Researcher: The target is a perlucin-like protein from Mytilus californianus, with the sequence MFSSDALSWYLAESSCRGHGARLAEVTTKAQSDYLISMVKILKNGHEYWLGGRDDIIEGTWQWASSDRVFTYTAWGPSNPSNSGGNEDCLHLHDFGSDGIKWNDILCQRAMKFICEKQLDSDNSEIIG

The starting minibinder is NSSEFVIEAIKVWKDGVLVGKKEVPITESEVDDENHPLVKFVQEMLEKYKGEPIFFEPLVVEQ

The two are predicted to dock like this:
Amino acid sequence: MFSSDALSWYLAESSCRGHGARLAEVTTKAQSDYLISMVKILKNGHEYWLGGRDDIIEGTWQWASSDRVFTYTAWGPSNPSNSGGNEDCLHLHDFGSDGIKWNDILCQRAMKFICEKQLDSDNSEIIG
Amino acid sequence: NSSEFVIEAIKVWKDGVLVGKKEVPITESEVDDENHPLVKFVQEMLEKYKGEPIFFEPLVVEQ
């Protein structure tokens, strides 16, 4: 599910949970390609929160809901920046000719967001 | 061609209530076509509900 409104990362996560969902956790290239295609269809900007953070374990990017360390990644050029001192959160960003890729930014920024619905405990569908 | 999925439809939700639905398949190669009926539908819904929080829910089928 793709929001039309912008929230901070924590408020966006709370909004997803209120709908029985979570911020999207992108673990495959197929899922990444699907999300990017939907962002292009929406034509409502390219900046969307995802469910990744790097401040739970310092210097380690992991998915906040599943507690899994990143394996699949789609970082844009020179990312993650790994700047110290502040919480960093994962979002989709338009890198021009490099395409829509991953970036890290301050979690307090207001941004549109992508929820993925958690089905019954045995099946998580990728559709947002 | 190279498309690995099809978005078959988009549902639009406001406050947990379905407020719109369009069932026209779109492939990865078509997403930049501003005249595609599904792209037009999304733009119409964004304008209709401008300033109001809504959610877009795609239905995806991998091909």
């Amino acid at each position: 599910m793709f929001s039309s409104d912008a929230l901070s990362w924590y408020l966006a996560e709370s909004s997803c949970r209120g709908h029985g969902a979570r911020l999207a956790e992108v673990t495959t290239k197929a899922q990444s390609d699907y999300l990017i295609s939907m962002v292009k269809i929406l034509k409502n900007g390219h900046e969307y929160w995802l469910g990744g953070r790097d401040d739970i374990i310092e210097g380690t990017w992991q998915w906040a809901s599943s507690d899994r360390v990143f394996t699949y990644t789609a970082w844009g050029p020179s990312n993650p920046s790994n700047s110290g001192g502040n919480e960093d959160c994962l979002h989709l960003h338009d890198f021009g000719s490099d395409g829509i890729k991953w970036n890290d930014i301050l979690c307090q920024r207001a941004m549109k967001f992508i929820c993925e619905k958690q089905l019954d405990s045995d099946n998580s569908e990728i559709i947002g | 061609n190279s498309s690995e999925f099809v978005i078959e439809a988009i549902k639009v939700w406001k406050d947990g209530v379905l407020v719109g639905k369009k069932e026209v398949p779109i492939t990865e190669s078509e997403v930049d076509d501003e005249n595609h009926p599904l792209v037009k539908f999304v733009q119409e819904m964004l304008e209709k509900y401008k300033g109001e929080p809504i959610f877009f829910e795609p239905l995806v089928v991998e091909q």

Modeller: All structures and outcomes here are computed, not measured.

Researcher: What does the binder variant E4->S/F55->R do? E4 has no steady contact, while F55, on the third strand, lies against target M1, S3, H19 and F113.

Modeller: Predicted binding is improved, and this becomes the incumbent. R55 keeps target M1 and S3, gives up H19 and F113, and forms a salt bridge with target D5. The charge pairing is the likely gain, although the new serine, which makes no steady contact, may also contribute.

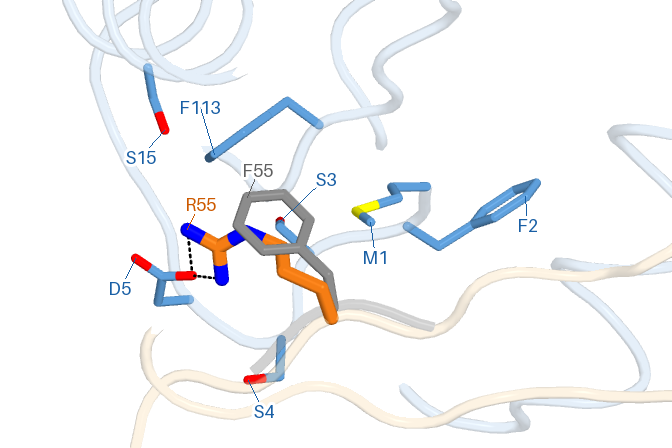
F55->R beside target M1, S3, D5 and F113, with the old side chain gray, the new one orange and target residues blue. These views use one predicted model apiece and draw its polar contacts as dashes; only those that persist from model to model count as bonds in the text.

Researcher: What about F5->V/L46->H? Binder F5 rests on the target helix at D33, Y34 and S37, and L46, in the binder's helix, touches target N44.

Modeller: The pair is predicted to be harmful. H46 keeps N44 and hydrogen-bonds to the target's L42 backbone, but binder Q43 loses its own bond there. V5 has no steady contact, and binder I10 leaves target M38. Valine is probably too short to replace the ring, though either mutation could be responsible.

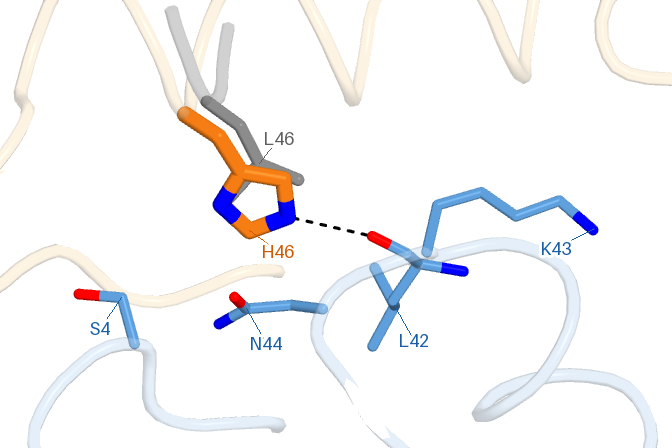
L46->H with target L42, K43 and N44.

Researcher: Take D32->W/I54->N. Both are in binder loops: D32 grazes target K40 and K43, and I54 hydrogen-bonds through the backbone with target S4.

Modeller: By the score, this variant is inferior. N54 retains the backbone bonds and W32 finds no steady partner, while neighbouring V31 loses its hydrogen bond to target K43. A bulky ring in place of an acid near two lysines may unsettle the loop, but its effect is not isolated.

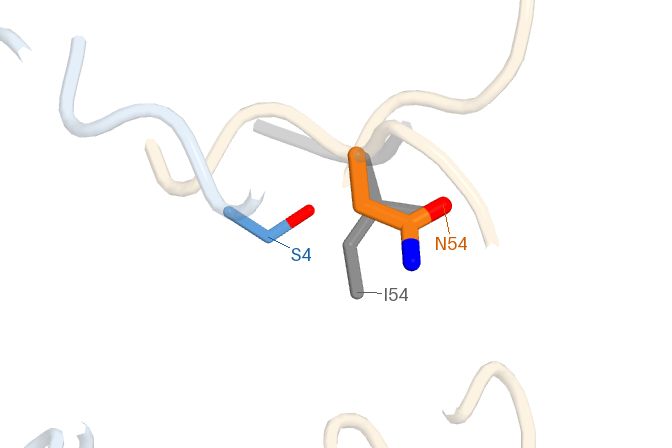
I54->N with target S4.

Researcher: And V39->Y alone? That valine sits in the binder's helix, against target K43.

Modeller: The modelled interface deteriorates sharply. Y39 still touches K43, and binder R55 gains a hydrogen bond to target S15, but binder F5, I10 and W13 lose target D33, M38 and M1, respectively. Such scattered changes suggest that the large ring shifts how the binder sits.

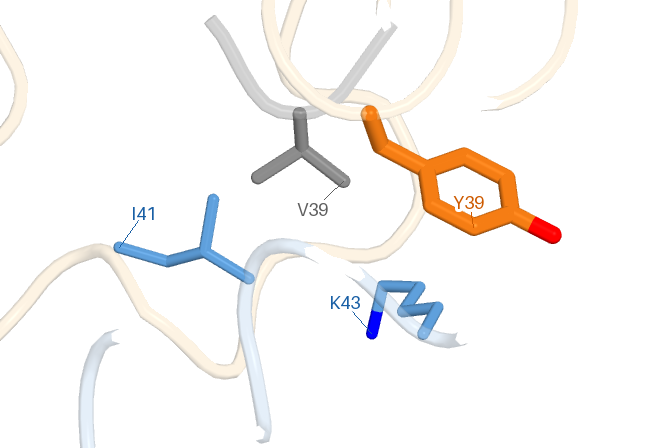
V39->Y with target I41 and K43.

Researcher: How does S3->K/I54->Y fare? Binder S3 has no lasting contact, and I54 makes those backbone bonds with target S4.

Modeller: The predicted effect is strongly negative. Y54 keeps the bonds and adds packing on target S4, while K3 finds no partner. Binder V31 and V39 both lose target K43, although binder Q43 now touches it. These contacts don't readily explain so large a drop.

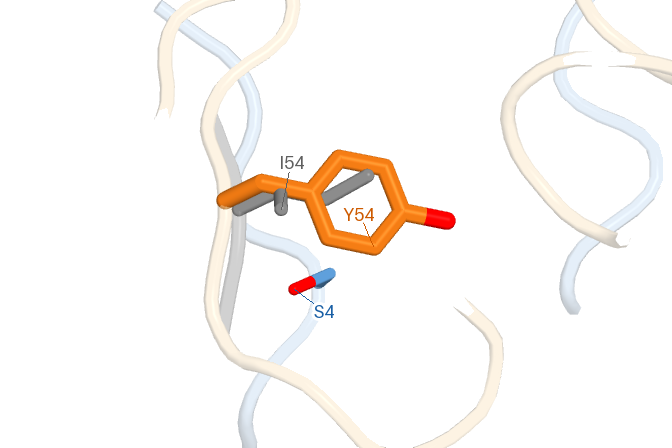
I54->Y with target S4.

Researcher: Consider S2->P/E57->Y. Binder S2 makes no steady contact, and E57, on the third strand, lies against target M1.

Modeller: The modelled interface improves, so both mutations enter the incumbent. Y57 also lies against M1, and an aromatic ring plausibly suits methionine better than a carboxylate does. Binder V39 picks up target I41, while W13 loses M1. P2 stays off the target, but it could stiffen the terminus, so the credit remains unassigned.

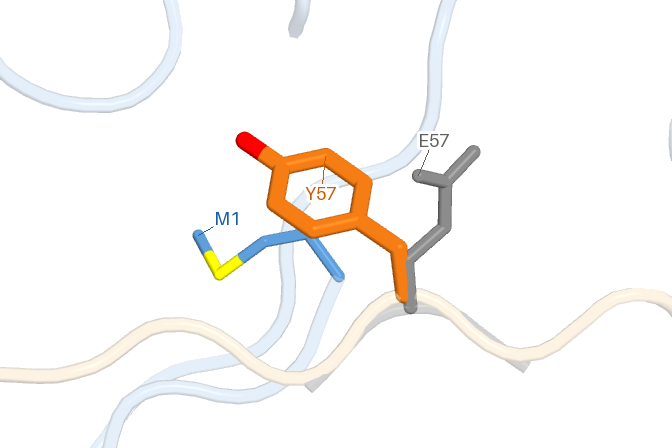
E57->Y with target M1.

Researcher: What happens with E62->Y? This glutamate, at the end of the binder's third strand, has no stable contact with the target.

Modeller: It is predicted to be helpful and is carried forward. Y62 settles against target A30, Q31, Y34 and I126. Binder L46 also gains target L42 and P58 gains G128, though V31 loses its bond to K43. The ring probably extends the buried surface over a partly hydrophobic patch that glutamate left unused.

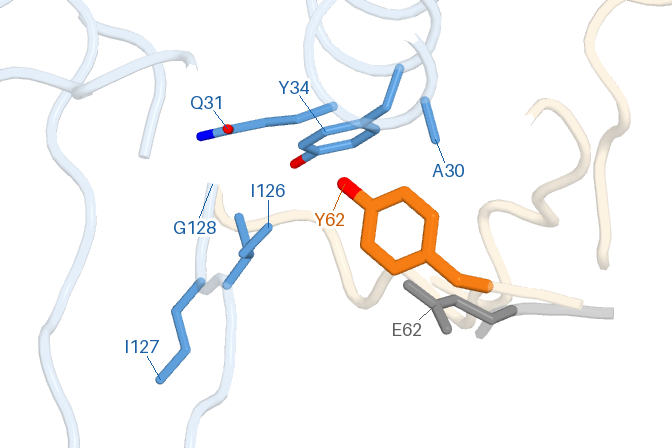
E62->Y with target A30, Q31, Y34 and I126.

Researcher: How about I10->Y/L59->E? I10, on the binder's first strand, touches target M38, and L59, on the third, has no steady contact.

Modeller: Predicted binding is greatly reduced. Y10 reaches both M38 and I41 on the target, but binder V39 and V42 lose I41, and L46 loses L42. The tyrosine may crowd the binder's helix off that hydrophobic patch. E59 makes no steady contact, yet swapping leucine for a charge could also weaken the fold.

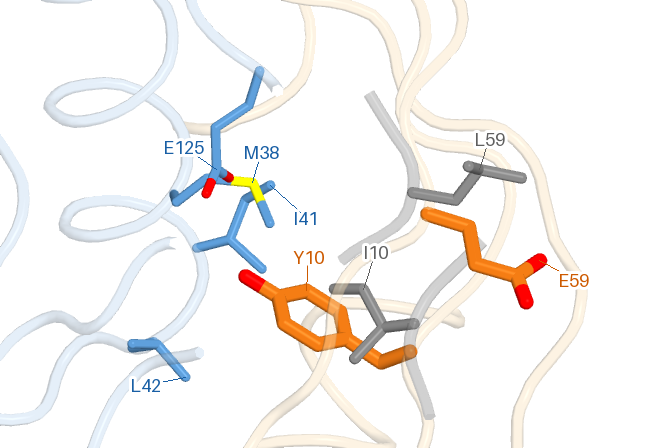
I10->Y/L59->E with target M38, I41, L42 and E125.

Researcher: What does V60->T change? The valine is on the binder's third strand, against target Y34.

Modeller: This variant is inferior by the score. T60 still touches Y34, while binder P58 loses target G128. Threonine has nearly the shape of valine but replaces a methyl with a hydroxyl, so the likely cost is a polar group where the aromatic ring favors a nonpolar neighbour.

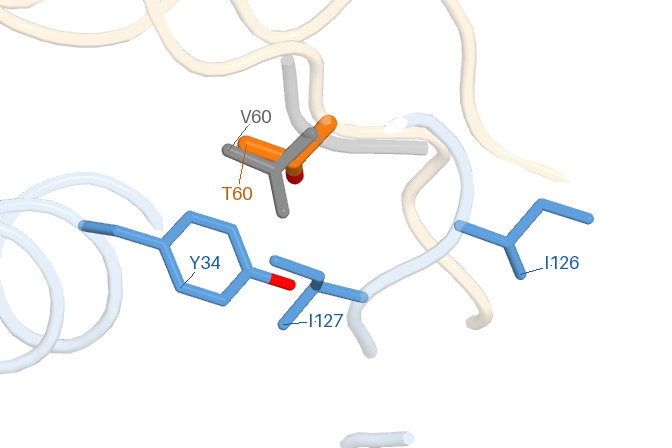
V60->T with target Y34, I126 and I127.

Researcher: Suppose the mutation is Y57->F, at the binder tyrosine resting on target M1.

Modeller: Predicted binding is essentially unchanged, and the incumbent keeps its tyrosine. F57 rests on M1 too, which suggests that the hydroxyl is dispensable. Binder P58 and Y62 lose target G128 and I126 at no evident cost, so those contacts with the target's tail look peripheral.

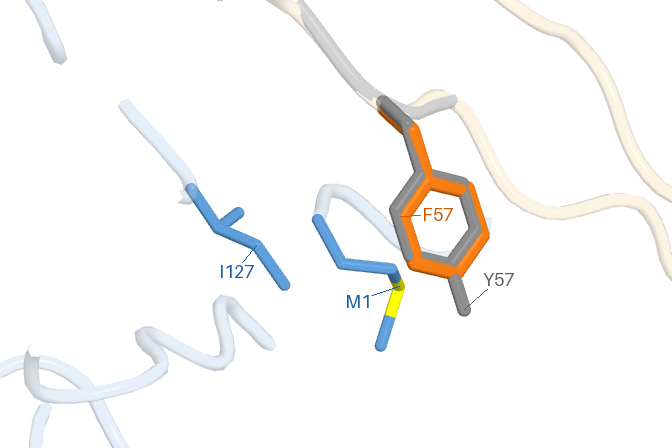
Y57->F with target M1 and I127.

Researcher: And V31->L? This binder loop residue nestles against target S37, K40 and I41.

Modeller: It is predicted to be very harmful. L31 keeps S37 and I41 but loses K40, and the same two tail contacts disappear. Since those can go without penalty, shape is the likelier cause: compact, beta-branched valine seems to fit against the target helix where the longer leucine does not.

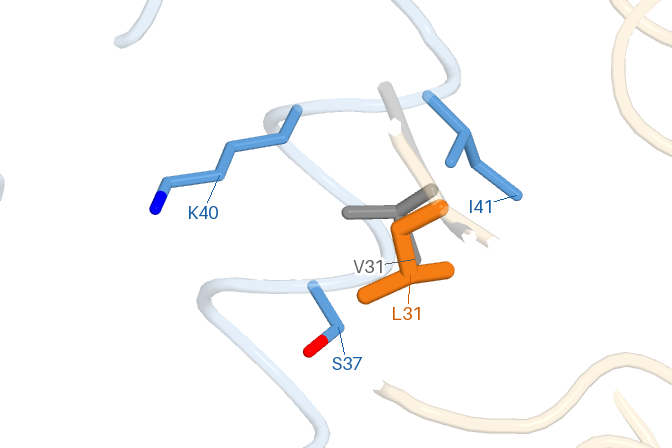
V31->L with target S37, K40 and I41.

Researcher: What comes of D32->T/V39->P? In the incumbent, D32 only brushes target K40, and V39 touches target I41.

Modeller: The pair is predicted to be harmless but no better, so it is not kept. T32 has no steady contact, P39 holds on to I41, and binder V60 gains target I126. Given the earlier tyrosine result, position 39 appears to accept a small nonpolar residue more readily than a bulky one.

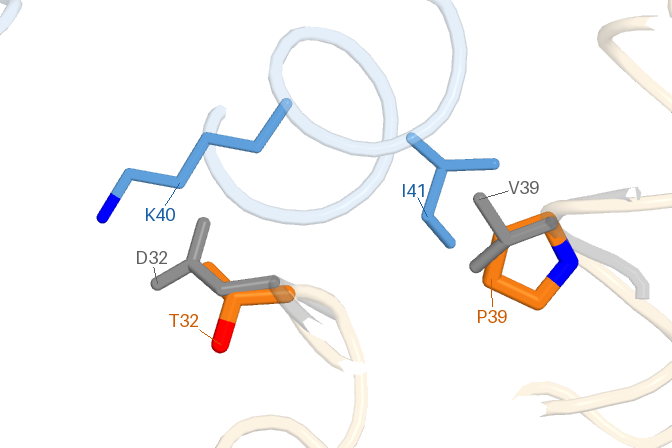
D32->T/V39->P with target K40 and I41.

Researcher: What if V31->L comes with L46->I? Binder V31 touches target S37, K40 and I41, and L46 touches target L42 and N44.

Modeller: The predicted effect is negative, though less so than for V31->L alone. L31 retains only I41, and I46 only N44. Binder I26 and V39 also lose target I41, which probably weakens the hydrophobic centre. A new salt bridge from binder E34 to target K43 may offset part of that.

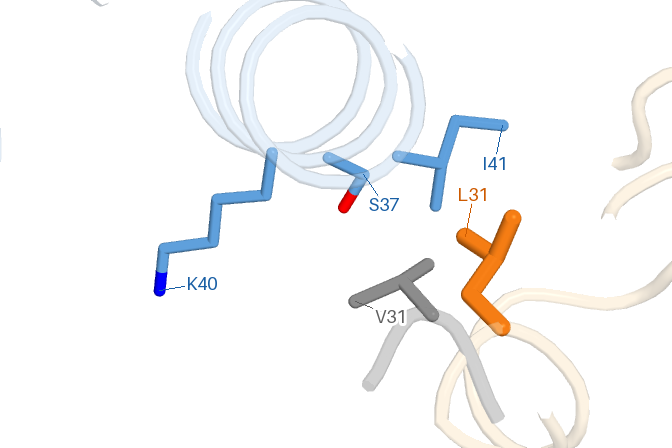
V31->L with target S37, K40 and I41.

Researcher: What is the outcome of E28->S? That binder loop glutamate sits close to another negative charge, target D33.

Modeller: Predicted binding stays about level, and the incumbent stands. S28 removes the like-charge pairing and makes only glancing contact with target S37. The repulsion was probably weak, as it can be where water screens the charges.

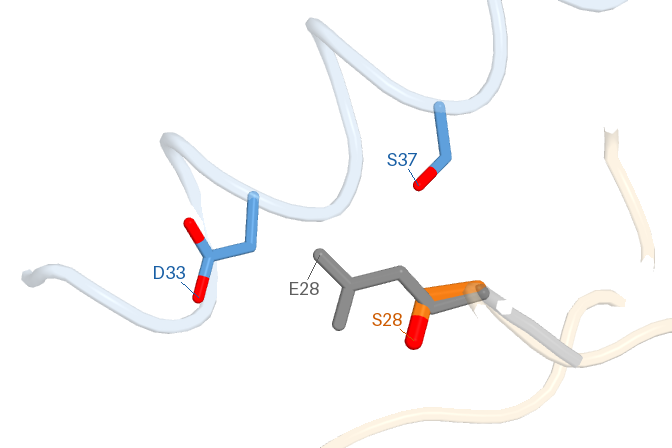
E28->S with target D33 and S37.

Researcher: How does S4->K/V17->K compare? Neither binder residue, one in the opening loop and one on the second strand, steadily touches the target.

Modeller: The predicted effect is neutral, and neither is adopted. K4 reaches target A30, while K17 stays clear of the interface. Alanine offers lysine no charge to pair with, which may be why the added contact brings no evident benefit.

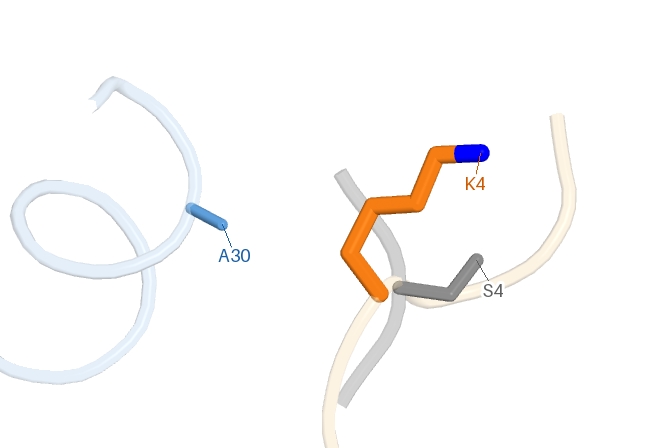
S4->K with target A30.

Researcher: And D32->E, lengthening the binder acid that skims target K40?

Modeller: By the score it is neither superior nor inferior, so aspartate stays. E32 forms a salt bridge with K40, while the contacts with target I126 and G128 lapse. An exposed bridge between flexible side chains may barely repay the cost of ordering and desolvating them.

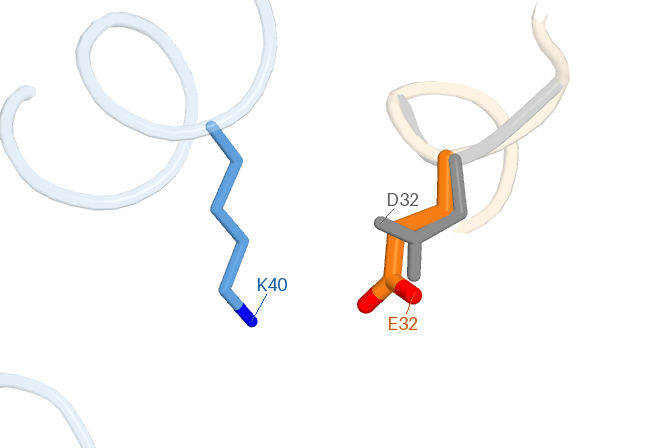
D32->E with target K40.

Researcher: What about I7->T/L46->M? I7, on the binder's first strand, lies against target Y34 and M38, and L46 against target L42 and N44.

Modeller: This is predicted to be severely harmful. The binder has no reliable placement on the target, so new contacts cannot be described. Threonine would put a hydroxyl into a hydrophobic patch, a plausible cause, but the methionine cannot be ruled out.

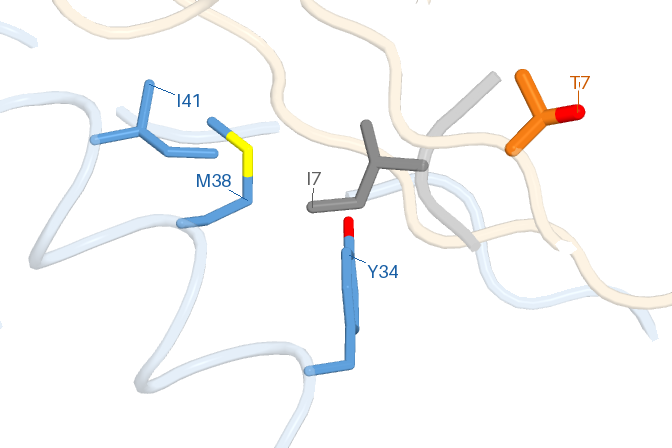
I7->T with target Y34, M38 and I41, the variant overlaid on the incumbent's pose.

Researcher: Which design is best overall?

Modeller: The incumbent carrying S2->P/E4->S/F55->R/E57->Y/E62->Y. It is far superior to the start by the score, and its interface is predicted with confidence. Its sequence is NPSSFVIEAIKVWKDGVLVGKKEVPITESEVDDENHPLVKFVQEMLEKYKGEPIRFYPLVVYQ

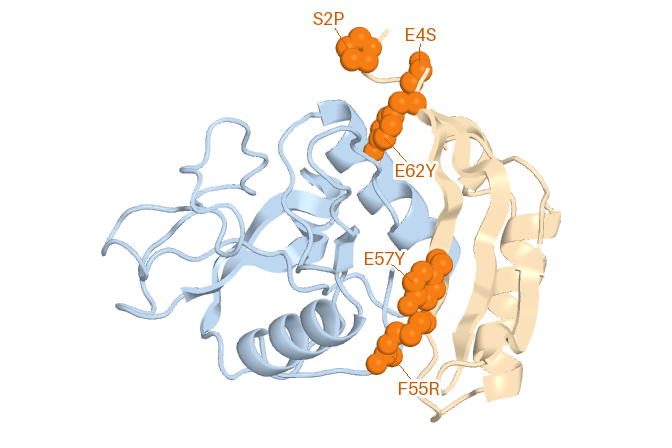
The whole final complex, with the target pale blue, the binder pale orange and side chains that differ from the start as orange spheres.

Researcher: What does this target want from a binder?

Modeller: The predictions favor close-fitting nonpolar side chains over the target helix at Y34, S37, M38, I41 and L42. The binder supplies an aromatic at F5, aliphatic residues at I7, I10, I26, V42 and L46, and P58 on its third strand. Single mutations support valine at 31 and 60, and a tyrosine at 62 that extends the patch to target A30 and Q31. Position 39 seems to need something small.

At the target's N-terminus, the favored designs pair the backbones of binder I54 and F56 with target S4 and F2. They also place arginine at 55 against target D5, and tyrosine or phenylalanine at 57 against target M1.

The predictions argue against extra bulk at binder 31 and 39 and a polar group at 60. Changes at 5, 7, 10, 46 and 54 also fare poorly, though only ever in pairs, so blame there is uncertain. Adjusting charges at the rim, at 28 or 32, brings no predicted gain, and an added contact is no guarantee of improvement when the central packing suffers.